Scientist: What surface of the target does the binder cover?

Colleague: A long, mostly helical face of a WXG100 family type VII secretion target from Actinomyces, largely nonpolar with scattered polar side chains. A 72-residue minibinder lays two helices along it. All structures and outcomes here are computed, and none has been checked by experiment.

Scientist: The target sequence is MSTTSLIFHDDAAQAMQQACKAASLTFAQDSRAMAADVLSTVHDWVEGSESRVSHDQHLDKLTDHARTISDVLKAASSSVDRVRTLAHETETKNVAILD

The starting binder is MADDRDADDDEAEAARRPTRAWWERLVRLAWRTVDALEPLAAPGGDGDDPAPDRLVQILERLREKIRELAGL

Predicted structure:
Amino acid sequence: MSTTSLIFHDDAAQAMQQACKAASLTFAQDSRAMAADVLSTVHDWVEGSESRVSHDQHLDKLTDHARTISDVLKAASSSVDRVRTLAHETETKNVAILD
Amino acid sequence: MADDRDADDDEAEAARRPTRAWWERLVRLAWRTVDALEPLAAPGGDGDDPAPDRLVQILERLREKIRELAGL
């Protein structure tokens, strides 16, 4: 067993944490941007019509699922950050054993 | 009147295409993110460390939610 196989690769974990955070933001931002884009494309769509109500309901479902995926990605980013924190704490304890 | 109905159907059709394009783009991003996370979440199986196990659970939940989104 080599010491390099035991060393936590913090740079790779940081890149992964940032990728999860960026993807989470994309899911949240794209759902808002898409809703605005659709409404800007169809200016004269009557809000109370059956097709408009059906569209709004479907869009709400898509947006809810995108928000859930955004939240799960945020949890993934936090989980990676916890692994990084545990690795740093382990190294700090090893140094502190000078007594 | 049929004119009002035809205009409403045209607007519904005009909304359908960008909605599908957005949805498909997000599904692809989500699967790319799963692929990126897979090496970190599969460390070789012998860990008693709860942090990697939590990431595995989160990855499984993410796969489930992506499949649900793709089915809409």

Each step mutates the best design so far, the parent. In the binder's first helix, Leu29 packs on target Thr26 and Phe27, and Ala30 on Phe27. If we introduce Leu29Lys/Ala30Leu, should we expect improvement?

Colleague: No, expect a large decline, with no reliable binding pose. Lysine may bring charge into a nonpolar contact, or leucine may crowd Phe27; the pair doesn't separate these possibilities.

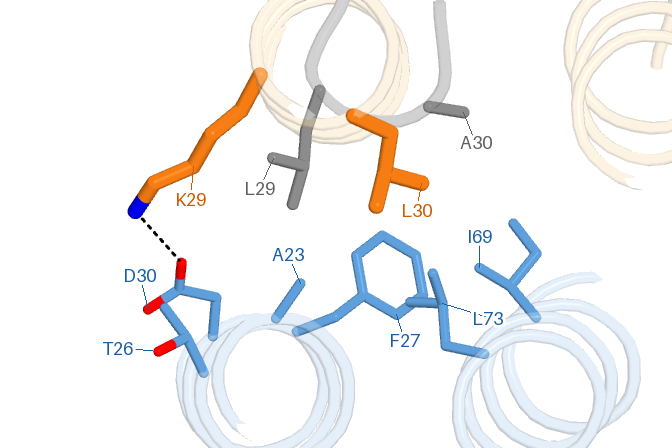
Leu29Lys/Ala30Leu near target Thr26, Phe27 and Asp30, with old side chains gray, new ones orange and target residues blue. The close-ups each come from a single predicted structure, whose polar contacts are dashed; some don't hold up in repeat predictions, and the text doesn't count them.

Scientist: Binder Ala15 rests on target Trp45, and Ile58, in the second helix, on Ala75 and Ala76. Before I order Ala15Val/Ile58Phe, does it hurt binding?

Colleague: Yes, predicted binding suffers badly, and the binder has no dependable placement. Both side chains grow, so either could overfill a close fit.

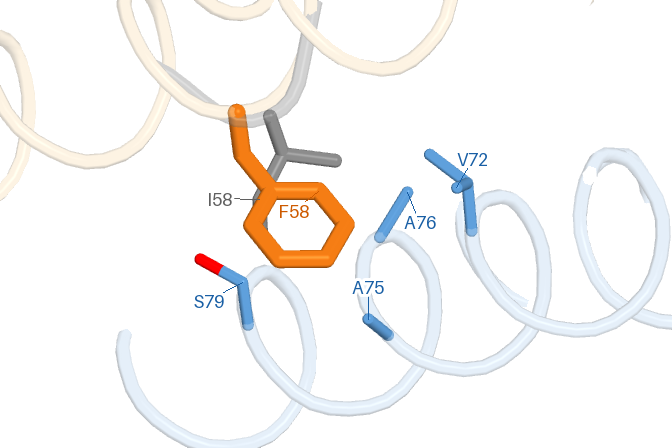
Ile58Phe, overlaid on the parent's pose, near target Val72, Ala75 and Ala76.

Scientist: Pro43, in the binder's connecting loop, has no consistent target contact. Is Pro43Ala likely to gain or lose affinity?

Colleague: Likely to lose it, and the pose becomes uncertain. Contacts don't explain this, though proline's rigidity may help shape the loop.

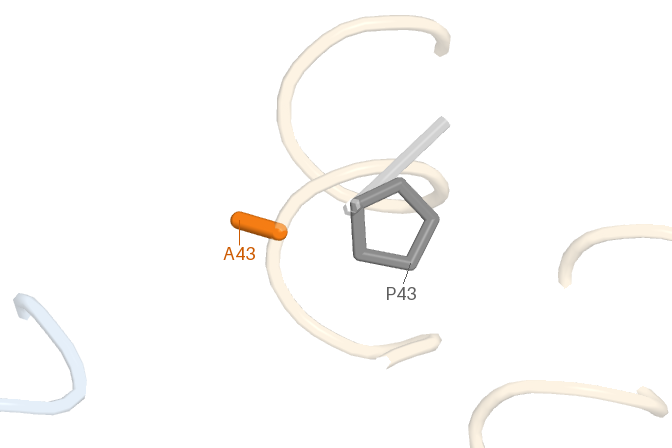
Pro43Ala, with no target residue close enough to draw.

Scientist: Binder Arg61 lies against target Val72. Should we expect Arg61Trp to improve things?

Colleague: No, expect a decline, without a trustworthy pose. Arginine can pack its flexible stem against valine while its charge stays in water, which a rigid ring may be unable to imitate.

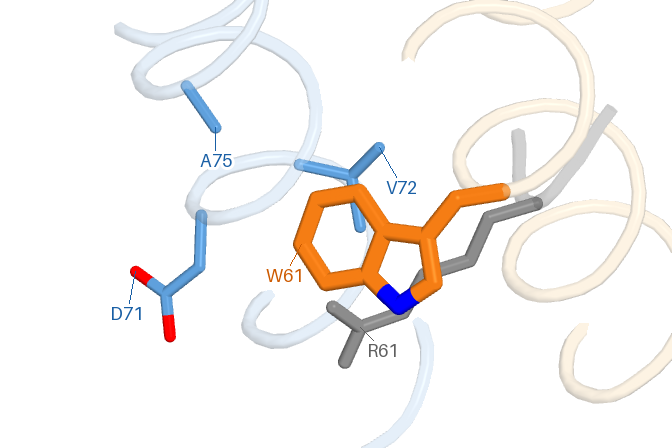
Arg61Trp, overlaid on the parent's pose, near target Asp71, Val72 and Ala75.

Scientist: Binder Ala14 grazes target Val42, and Leu37 packs on Met16 and Cys20. Would Ala14Thr/Leu37Lys hurt?

Colleague: Yes, the predicted loss is large, and no convincing complex emerges. Burying lysine against those nonpolar residues is a plausible cause, but threonine, a poorer helix former than alanine, could contribute.

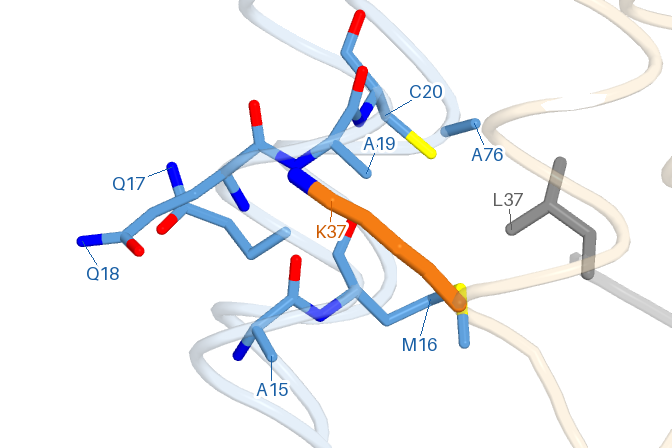
Leu37Lys, overlaid on the parent's pose, near target Met16, Ala19 and Cys20.

Scientist: Back to binder Ala30, which packs on target Phe27. Assess whether Ala30Gly gains or loses affinity.

Colleague: It is predicted to gain a great deal, and becomes the parent. Gly30 only brushes Phe27, and the pose shifts. Binder Ala15 now packs on target His55, Thr19 hydrogen-bonds to that histidine, and Pro18 meets Thr41. Binder Trp22, Thr33 and Leu40 give up packing on target Ser31, Leu73 and Val80, respectively. Glycine usually costs helix stability, but removing the methyl may let the helix settle better. That would also fit the earlier decline with leucine here.

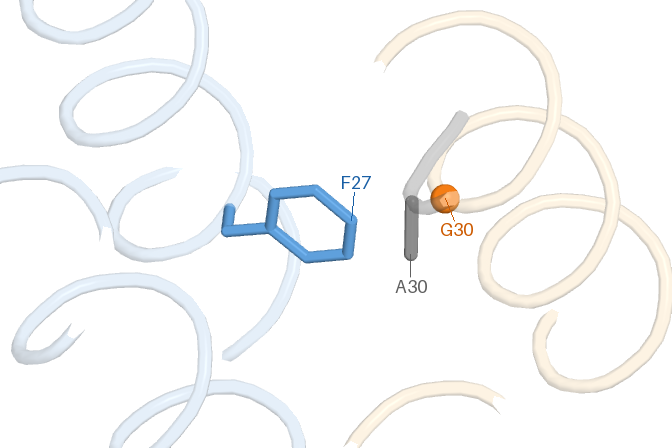
Ala30Gly beside target Phe27.

Scientist: Binder Trp22 now packs on target Asp30, Ala33, Met34 and Asp37, and hydrogen-bonds to Asp37. Should Trp22Leu be an improvement?

Colleague: No, expect a steep decline, with no reliable pose. Leucine lacks both the broad ring and its hydrogen-bond donor, which probably suit this partly greasy, partly acidic patch.

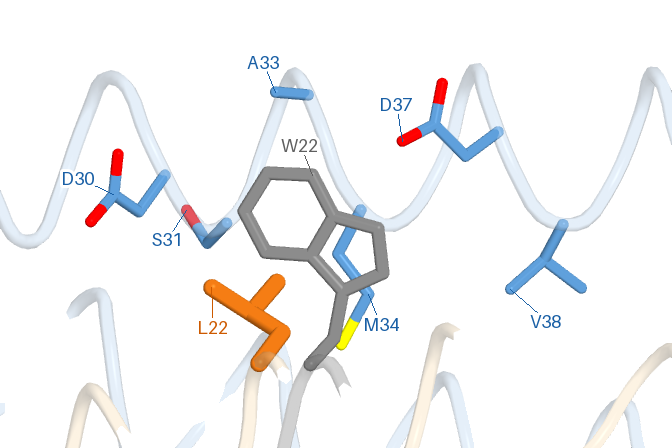
Trp22Leu near target Asp30, Ala33, Met34 and Asp37.

Scientist: Binder Leu40 sits on target Ala15 and Met16. Before I order Leu40Phe, does it cost anything?

Colleague: No, it's predicted to be essentially neutral, so the parent stays. The ring keeps those contacts and reaches target Ala12. Elsewhere, binder Thr33 regains target Leu73 while Leu37 loses Met16, among other exchanges that may cancel out.

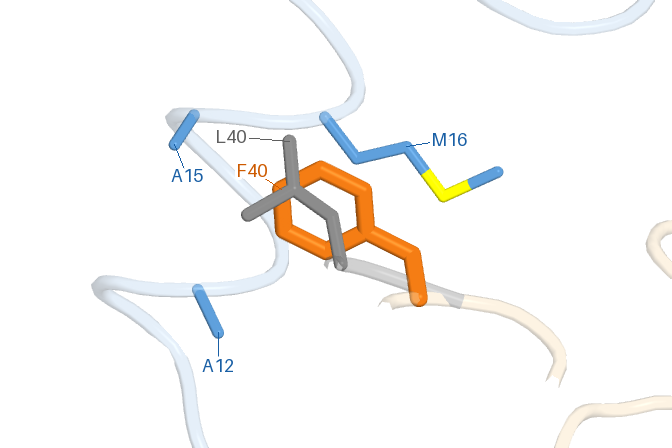
Leu40Phe near target Ala12, Ala15 and Met16.

Scientist: Binder Glu11 packs on target Val42, Asp44 and Trp45, and hydrogen-bonds to Asp44's backbone, close to its negative charge. Binder Leu55 touches target Met16. Is Glu11Met/Leu55Gln likely to gain or lose affinity?

Colleague: Likely to gain, and it becomes the parent. Met11 keeps the packing on Val42 and Trp45, while Gln55 still touches Met16. Binder Arg54 gains a hydrogen bond to target Ser79 and Ile58 reaches Met16, though Thr19 loses its bond to His55. Relieving repulsion from Asp44 may help, but neither mutation can be credited alone.

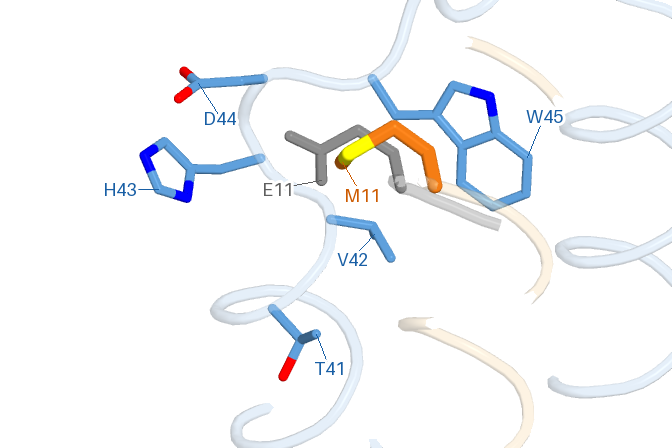
Glu11Met near target Val42, Asp44 and Trp45.

Scientist: Binder Asp8 hydrogen-bonds to target Trp45, Ser49 and Ser51, and Arg61 packs on Val72. If we introduce Asp8Phe/Arg61Tyr, should the binder improve?

Colleague: No, expect a decline. Phe8 packs on target Val46 without those hydrogen bonds, Tyr61 stays on Val72, and binder Met11 loses Val42. Abandoning the polar partners seems costly, although tryptophan's result makes a ring at binder position 61 suspect too.

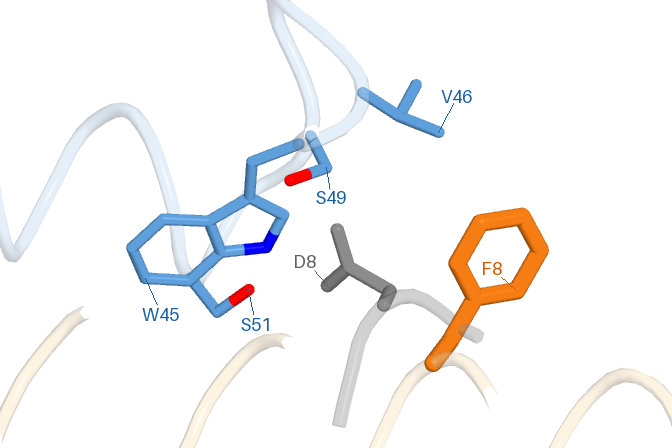
Asp8Phe near target Trp45, Val46, Ser49 and Ser51.

Scientist: In this parent, binder Leu40 still contacts target Ala15 and Met16. Does Leu40Phe hurt here?

Colleague: No, the prediction is again neutral, and leucine stays. Phenylalanine adds target Ala12 and binder Thr33 picks up Leu73, but Ala41 loses Met16. The site seems to accept a larger nonpolar group without rewarding it.

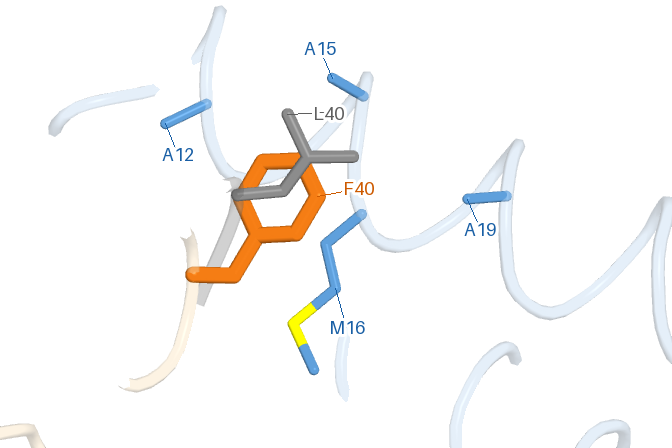
Leu40Phe near target Ala12, Ala15, Met16 and Ala19.

Scientist: Binder Arg54 hydrogen-bonds to target Ser79, and Glu68 skims His65. Assess Arg54Leu/Glu68His: gain or loss?

Colleague: Likely neither; predicted affinity holds and the parent stays. Leu54 packs on target Ser79, Val80 and Val83, while His68 packs on and hydrogen-bonds to His65. The new contacts may simply compensate for the lost bond.

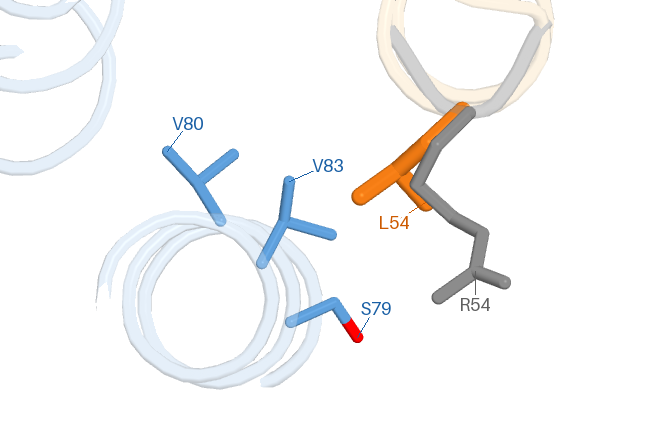
Arg54Leu near target Ser79, Val80 and Val83.

Scientist: Asp3, in the binder's opening tail, makes no lasting target contact. Should we expect Asp3Lys to help?

Colleague: No, expect no meaningful change, so it isn't kept. Lys3 finds no steady partner either, although binder Arg54 picks up target Val83. The reversed charge probably just faces water.

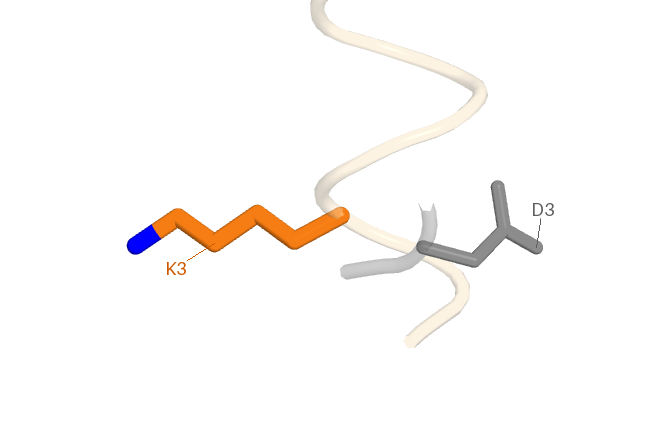
Asp3Lys, with no target residue within drawing range.

Scientist: Binder Met11 packs on target Val42 and Trp45, while Thr33 lightly touches Ala23, Phe27 and Leu73. Before I order Met11Glu/Thr33Met, does it hurt?

Colleague: Yes, predicted binding suffers greatly. Glu11 keeps only Trp45, and Met33 packs on target Ala19, Cys20, Ala23 and Leu73. Binder Trp22 loses its packing on target Asp37, and Ala41 and Ile58 lose Met16. Methionine may wedge the helices apart from the target, or the restored charge may be unwelcome, or both.

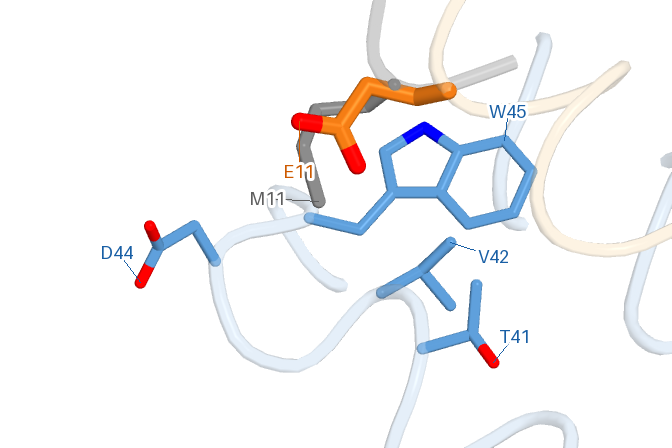
Met11Glu near target Val42, Asp44 and Trp45.

Scientist: Binder Thr19 just reaches target Val38, His55, His58 and Leu62, and Lys65 packs on Thr68. Is Thr19Met/Lys65Leu likely to gain or lose affinity?

Colleague: Likely neither, so the parent stands. Met19 packs on target Val38, His55, His58 and Leu59. Leu65 packs on Ile69 and Val72, with a backbone hydrogen bond to target His65. However, binder Ala15 loses target Trp45 and Arg61 loses Val72, perhaps offsetting the gains.

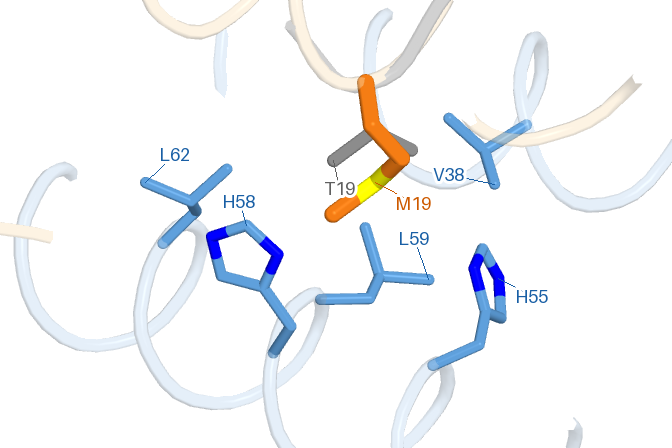
Thr19Met near target Val38, His55, His58 and Leu59.

Scientist: Binder Arg25 forms a salt bridge with target Asp30, and Leu29 packs on Thr26 and Phe27. Should Arg25His/Leu29Met improve the binder?

Colleague: No, expect no meaningful change, and the parent stays. His25 hydrogen-bonds to Asp30, while Met29 keeps leucine's partners and adds Asp30. Each probably preserves enough of the original chemistry.

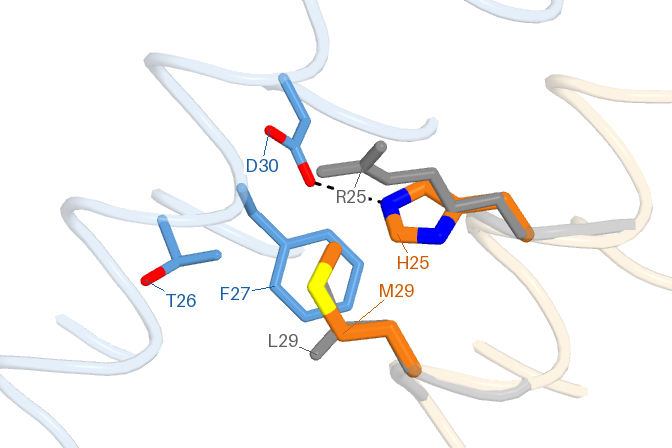
Arg25His/Leu29Met near target Thr26, Phe27 and Asp30.

Scientist: Which design comes out best overall?

Colleague: The one carrying Glu11Met/Ala30Gly/Leu55Gln. It is predicted to bind far better than the start, with a confidently modelled interface. Its sequence is MADDRDADDDMAEAARRPTRAWWERLVRLGWRTVDALEPLAAPGGDGDDPAPDRQVQILERLREKIRELAGL

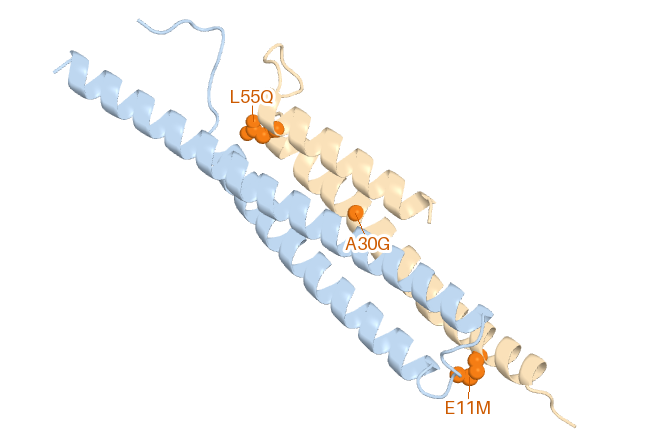
The final complex, with the target pale blue, the binder pale orange and side chains that differ from the start as orange spheres.

Scientist: So what does this target want from a binder?

Colleague: The predictions favor tryptophan at binder position 22, spanning target Met34 and bonding to Asp37, and glycine at 30, facing Phe27. They also favor keeping the binder's loop Pro43 and flexible Arg61. Target Met16 gathers binder Leu37, Leu40, Ala41, Gln55 and Ile58, a mostly nonpolar cluster where extra bulk at 40 brings no predicted benefit.

Paired mutations give less certain guidance. They suggest a hydrogen-bond acceptor at binder position 8 for target Trp45, Ser49 and Ser51, an uncharged side chain at 11 near Asp44, a donor at 25 for Asp30, and a nonpolar residue at 29 on Phe27. They argue against lysine at binder positions 29 and 37, and larger side chains at 15, 30, 33 and 58. Across this surface, the predictions favor a close fit with matched chemistry, and added contacts alone are no assurance of improvement.